Biochemist: Which surface of the target does the binder cover?

Structural biologist: The target is a DUF1488 domain-containing protein from Paraburkholderia. The minibinder's second and fifth helices cover a largely nonpolar helix face, edged with charged residues, and the neighbouring strand and loop. All structures and outcomes here are computed, and none is measured experimentally.

Biochemist: The target sequence is MHRVFSHRNFEIHVKLTEASSGLYDATFRITGGDNAGVVDELGAETRLRNGPFTPERALQIAEEVGQVTIDAVIGEDAS

The starting binder is MKKKLSKEEKKQIINLLNELGEAKKLNILVKILAEIMEFLLEHEEKKEKIYNYLQSEEFKSEMKKKFSDSQYKKLVNIFERLLKVVQLKN

The predicted pose of the binder on its target:
């Protein structure tokens, strides 16, 4: 299962892989944006290790972690 | 399970936030933020104690050894945002 969330001209790509019945492991990566220097450091997949989760929970965690990450990197540049 | 934060748990919070404040690359930031989520999910029964610790002078004193007021506020805000994600489970 794949979902894409948009945040501040970046995309958070979340991949859910079933680990057991109804429970999923999540990986995510961040792509996009107009910041060339930041783009080269994006794209590394990161796995949430506390799983497996329900799909709703996995997506919620991945989205929030991705948004916080983008804010931490861009907030200083965008301010 | 312990209700209050141990010295080891407080040390881990400080260590995670130190690493977060020193990280300059996105892939490193993502890893540290995921580790913070792992810590918070592992200790979800202590979420109020963690929140109270982040408000304490003990914590503030430790963080200000390395970080300005501005950086300290940013790091605490990030940690609290992740803590809220854990709290949504309740």
């Amino acid at each position: 299962m794949h979902r894409v969330f948009s945040h501040r001209n970046f995309e958070i790509h979340v991949k859910l892989t079933e680990a057991s019945s109804g429970l999923y492991d999540a990986t995510f990566r961040i792509t996009g944006g107009d910041n060339a220097g930041v783009v080269d450091e994006l794209g590394a997949e990161t796995r949430l290790r506390n799983g497996p989760f329900t799909p709703e929970r996995a997506l919620q965690i991945a989205e929030e972690v991705g948004q916080v990450t983008i804010d931490a990197v861009i907030g200083e540049d965008a301010s | 399970m312990k209700k209050k934060l141990s010295k080891e748990e407080k040390k881990q919070i400080i260590n995670l936030l130190n690493e977060l404040g020193e990280a300059k690359k996105l892939n490193i930031l993502v890893k540290i933020l995921a580790e913070i989520m792992e810590f918070l999910l592992e200790h979800e029964e202590k979420k109020e104690k963690i929140y109270n610790y982040l408000q304490s002078e003990e914590f503030k004193s430790e963080m200000k050894k390395k970080f300005s007021d501005s950086q300290y506020k940013k790091l605490v805000n990030i940690f609290e945002r992740l803590l809220k994600v854990v709290q949504l489970k309740n």

What does the binder substitution Ile78Tyr do?

Structural biologist: Ile78, in the fifth helix, rests on target Val68. The variant is expected to be a much stronger binder and becomes the working design. Tyrosine keeps Val68 and reaches target Ala72, so its ring probably covers more of this nonpolar face.

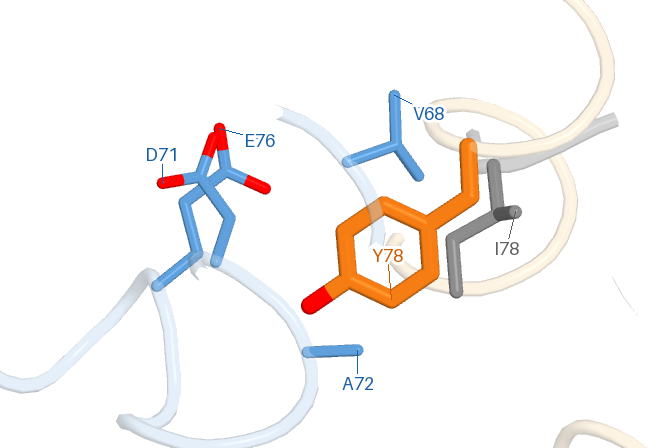
Ile78Tyr near target Val68 and Ala72, with the old side chain gray, the new one orange and target residues blue. Throughout, dashed lines are the polar contacts of just the one model drawn; the description keeps to bonds found in a majority of the models.

Biochemist: What about Leu26Tyr, in the second helix?

Structural biologist: Leu26 sits against target Phe10, Ile30, Val38 and Val73. The modelled interface deteriorates. Tyrosine trades Phe10 and Val38 for target Leu42 and Thr69, suggesting that a large, polar-tipped ring fits this hydrophobic patch differently and less well.

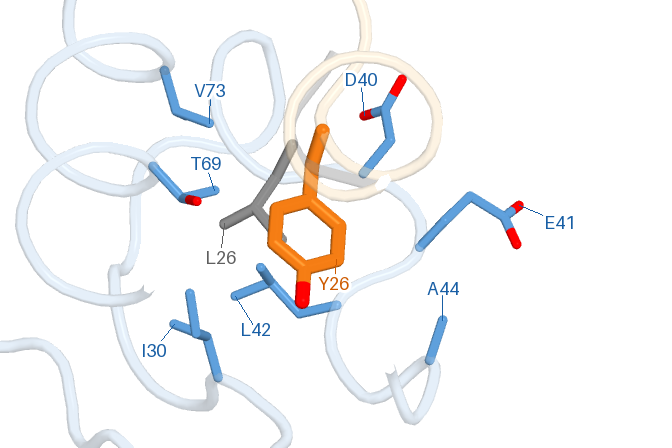
Leu26Tyr with target Ile30, Leu42, Thr69 and Val73.

Biochemist: And Leu26Phe/Glu38Arg/Leu41Phe/Arg81Leu?

Structural biologist: Besides Leu26's patch, this involves Glu38's salt bridge to target Arg49, Leu41's contacts with target Asn50, Phe53 and Ile61, and Arg81's salt bridges to target Glu64 and Asp71. It scores far below the working design. The binder cannot be placed reliably. Lost charge pairing may contribute, but no substitution can be singled out.

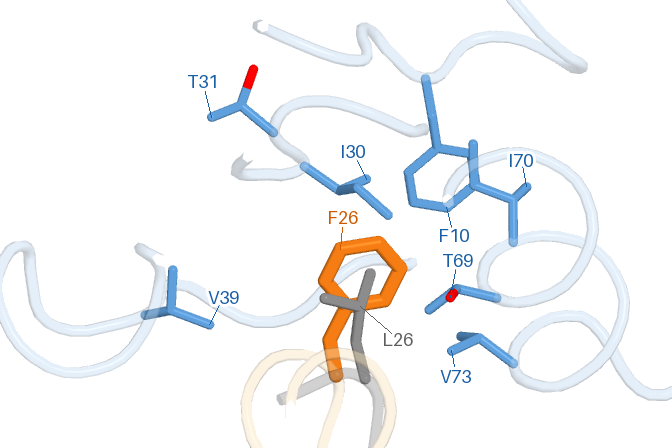
Leu26Phe with target Phe10, Ile30 and Val73.

Biochemist: How does Leu26Arg/Leu29Arg/Arg81Leu/Val86Arg fare?

Structural biologist: Leu26 and Arg81 start as before, Leu29 lies on target Ala72 and Val73, and Val86 grazes target Arg57. The set is expected to reduce affinity sharply. The binder shifts, Arg29 finds no lasting partner, and Leu81 keeps only target Val68. Putting charges on nonpolar surface while removing salt bridges is a plausible joint cause.

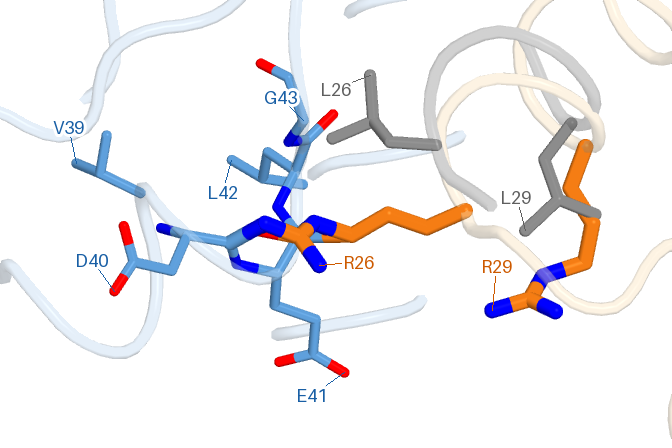
Leu26Arg and Leu29Arg near target Val39 to Gly43, with the old binder laid onto the new pose.

Biochemist: What happens with Val30Ser?

Structural biologist: Val30, in the second helix, touches target Phe28 and Thr69. The substitution is predicted to be harmless, without a gain, so valine stays. Serine keeps Phe28 and hydrogen-bonds to target Thr46, perhaps offsetting the lost Thr69 contact.

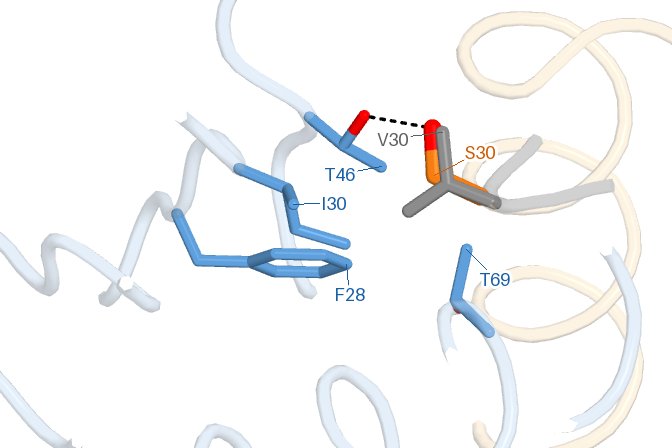
Val30Ser with target Phe28, Thr46 and Thr69.

Biochemist: And Ala34Pro/Glu38Gln/Glu44Gln/Tyr78Ser?

Structural biologist: Ala34 brushes target Thr46 and Val65, Glu38 and Glu44 pair with target Arg49 and Arg57 respectively, and Tyr78 covers target Val68 and Ala72. The modelled interface deteriorates badly. Pro34 meets target Leu48 and Val65, and Gln38 hydrogen-bonds to Arg49, but both salt bridges vanish and Ser78 makes only faint contact. Proline may also strain the helix; these effects are inseparable.

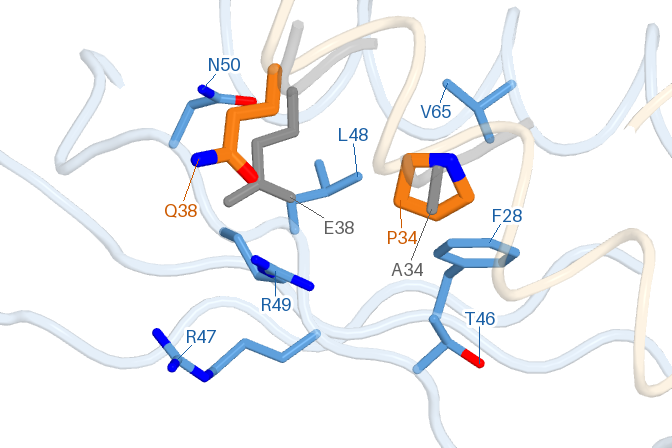
Glu38Gln and Ala34Pro with target Leu48, Arg49 and Val65.

Biochemist: What does Leu82Asn do?

Structural biologist: Leu82, in the fifth helix, lies against target Glu64, Val65 and Val68. A much weaker binder is expected. No dependable binding arrangement emerges, probably because a small polar amide is a poor partner for valines.

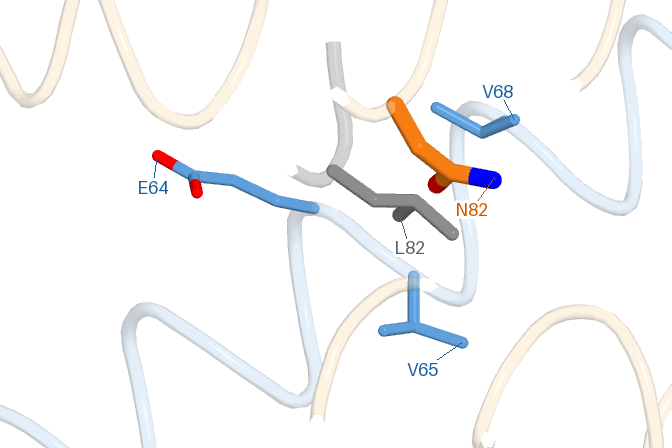
Leu82Asn with target Glu64, Val65 and Val68.

Biochemist: How about Glu8Lys/Leu29Met/Lys74Met/Gln87Glu?

Structural biologist: Of these, only Leu29 consistently touches the target, at Ala72 and Val73. The variant scores below the working design. Met29 keeps both partners and the others still have none, while binder Leu26 leaves target Phe10. This variant alone cannot identify the cause.

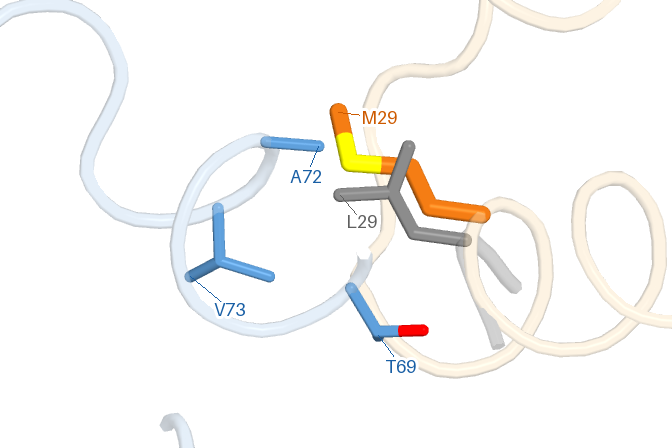
Leu29Met with target Thr69, Ala72 and Val73.

Biochemist: And Leu82Tyr?

Structural biologist: This again replaces the leucine on target Glu64, Val65 and Val68, and is predicted to be very harmful. Tyrosine touches the same residues, so contacts explain little. Taken with asparagine, it suggests that the site needs both leucine's shape and its nonpolar character.

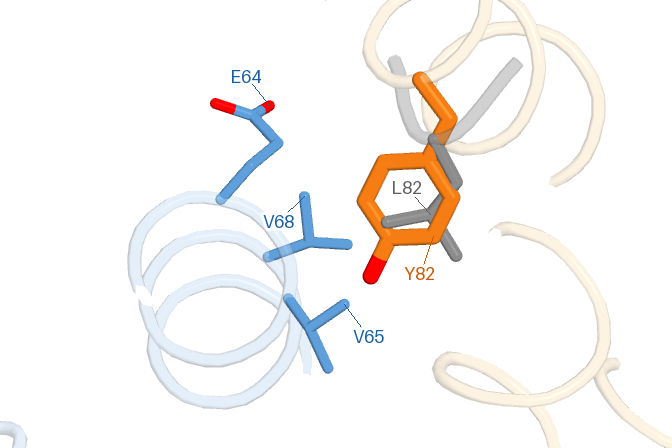
Leu82Tyr with target Glu64, Val65 and Val68.

Biochemist: What does Leu29Met do alone?

Structural biologist: Replacing the leucine on target Ala72 and Val73 is expected to reduce affinity. Methionine retains both contacts, and binder Leu26 again loses target Phe10. Perhaps the flexible chain sits less snugly than branched leucine.

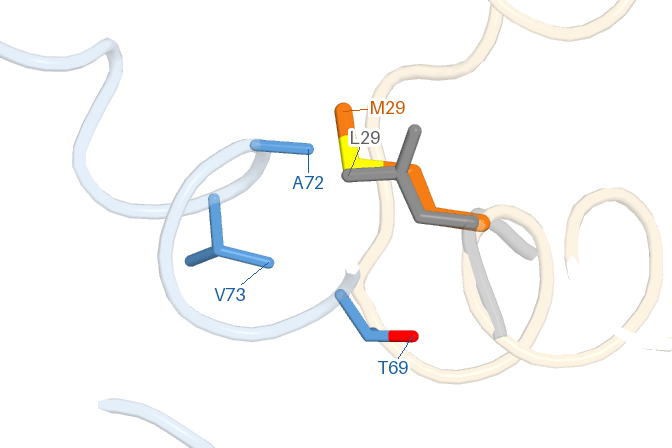
Leu29Met beside target Ala72 and Val73.

Biochemist: What about Glu38Asp?

Structural biologist: Glu38, in the second helix, forms a salt bridge with Arg49 in the target's loop. The modelled interface improves, and this becomes the working design. Asp38 gives up the salt bridge but stays against Arg49, hydrogen-bonding to its backbone and making a backbone hydrogen bond with target Asn50. The shorter side chain probably suits close approach to the loop. Binder Leu26 loses target Phe10 here too, so that contact seems dispensable.

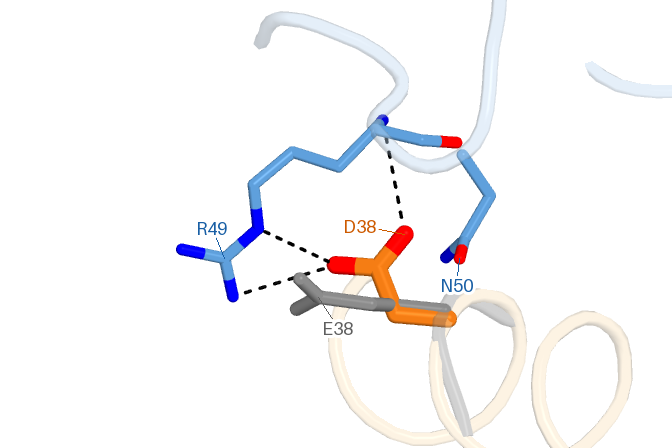
Glu38Asp with target Arg49 and Asn50.

Biochemist: And Val30Gln?

Structural biologist: Val30 still rests on target Phe28 and Thr69. The variant scores level with the working design and is not kept. Glutamine hydrogen-bonds to target Thr46 and the backbone of target Phe28, Ile30 and Ala44, while binder Asn27 loses its hydrogen bond to target Glu41. The cost of shedding water from the amide may cancel the new bonds.

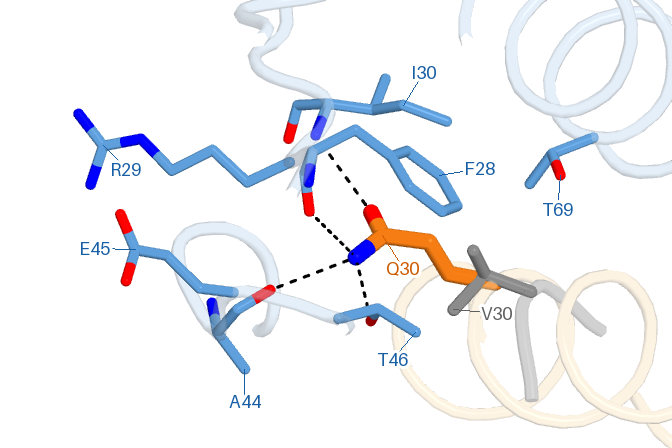
Val30Gln with target Phe28, Ile30, Ala44 and Thr46.

Biochemist: What does Glu42Lys do?

Structural biologist: Binder Glu42 only skims target Asn50. Predicted affinity is essentially unchanged, and glutamate stays. Lysine is equally peripheral, which probably explains why reversing the charge matters so little.

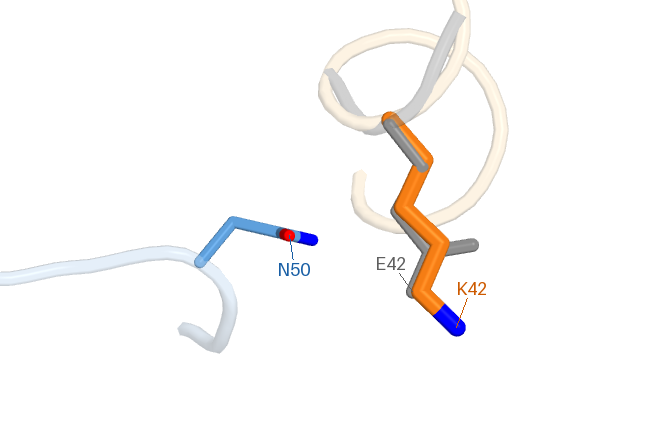
Glu42Lys near target Asn50.

Biochemist: And Val30Gln/Glu42Lys/Val85Leu/Gln87Lys?

Structural biologist: Val30 and Glu42 start as before. Val85, ending the fifth helix, touches target Ile61 and Glu64 and makes a backbone hydrogen bond with target Arg57; Gln87 has no regular partner. The combination is expected to enhance affinity and becomes the working design. Gln30 forms the same hydrogen bonds, Lys42 stays peripheral, Leu85 swaps Ile61 for target Gln60, and Lys87 sits near the like-charged Arg57. Since Val30Gln and Glu42Lys are individually neutral, the gain could come from the other substitutions or from their combined action.

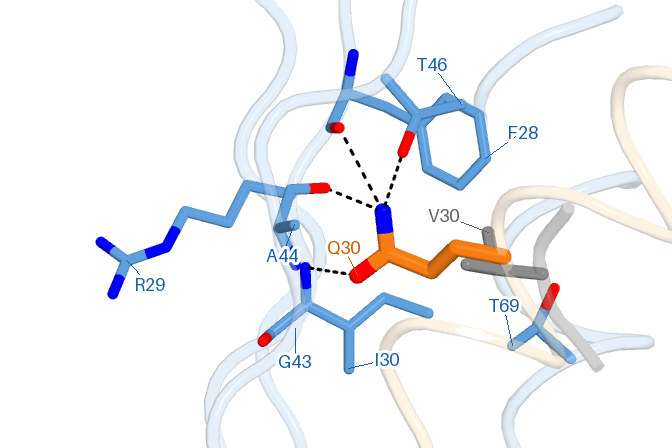
Val30Gln with target Phe28, Ile30, Gly43, Ala44 and Thr46.

Biochemist: How does Leu29Met fare in this background?

Structural biologist: Leu29 still covers target Ala72 and Val73. The variant is expected to be a weaker binder. Methionine adds target Thr69, while binder Gln30 loses target Arg29. Again, leucine's shape seems to matter more than reach.

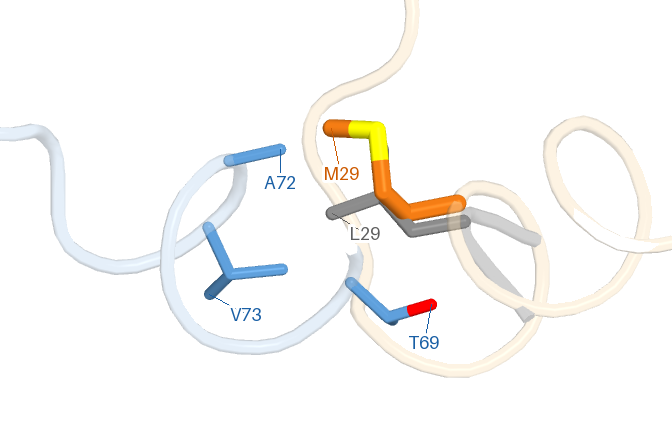
Leu29Met with target Thr69, Ala72 and Val73.

Biochemist: What about Arg81Ile?

Structural biologist: Arg81, in the fifth helix, lies across target Val68 and pairs with target Glu64 and Asp71. The substitution is predicted to be harmful. Isoleucine keeps Val68 but cannot form salt bridges, the likely cost on this acidic edge.

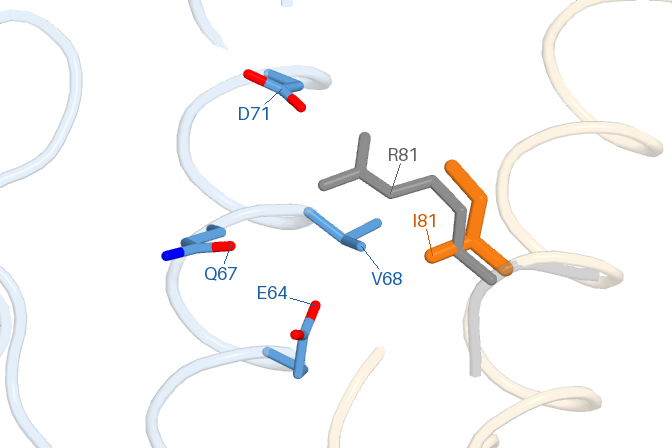
Arg81Ile with target Glu64, Val68 and Asp71.

Biochemist: And Leu41Trp?

Structural biologist: Binder Leu41, in the second helix, touches target Asn50 and Phe53. This scores below the working design. Tryptophan keeps both, but binder Asp38 loses its packing on target Arg49 and its backbone hydrogen bond with Asn50. The bulky ring may push the helix away from the loop.

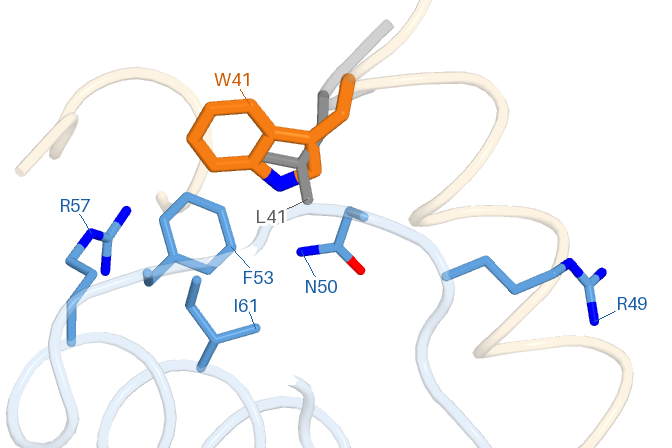
Leu41Trp with target Arg49, Asn50 and Phe53.

Biochemist: Which design is best overall?

Structural biologist: The one carrying Val30Gln/Glu38Asp/Glu42Lys/Ile78Tyr/Val85Leu/Gln87Lys. It scores far above the start, with a confidently modelled interface.

Its sequence is MKKKLSKEEKKQIINLLNELGEAKKLNILQKILAEIMDFLLKHEEKKEKIYNYLQSEEFKSEMKKKFSDSQYKKLVNYFERLLKLVKLKN

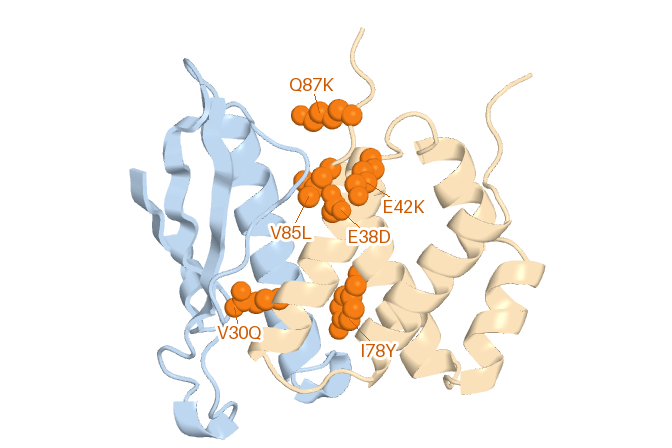
The final complex, target pale blue and binder pale orange, with side chains that differ from the start as orange spheres.

Biochemist: So what does this target want from a binder?

Structural biologist: The predictions favor well-fitted nonpolar side chains over target Val65, Val68, Ala72 and Val73: tyrosine at binder position 78 and leucines at 26, 29 and 82, with Leu33 and Met37 also contributing contacts. Around these, they favor arginine at 81 for target Glu64 and Asp71, aspartate at 38 for the Arg49 and Asn50 loop, and leucine at 41 against target Phe53. Binder position 30 accepts valine, serine or glutamine, and 42 takes either charge; Leu85 and Lys87 are supported only in combination. The predictions disfavor bulky aromatics at 26, 41 and 82, methionine at 29, asparagine at 82, and giving up the charge at 81.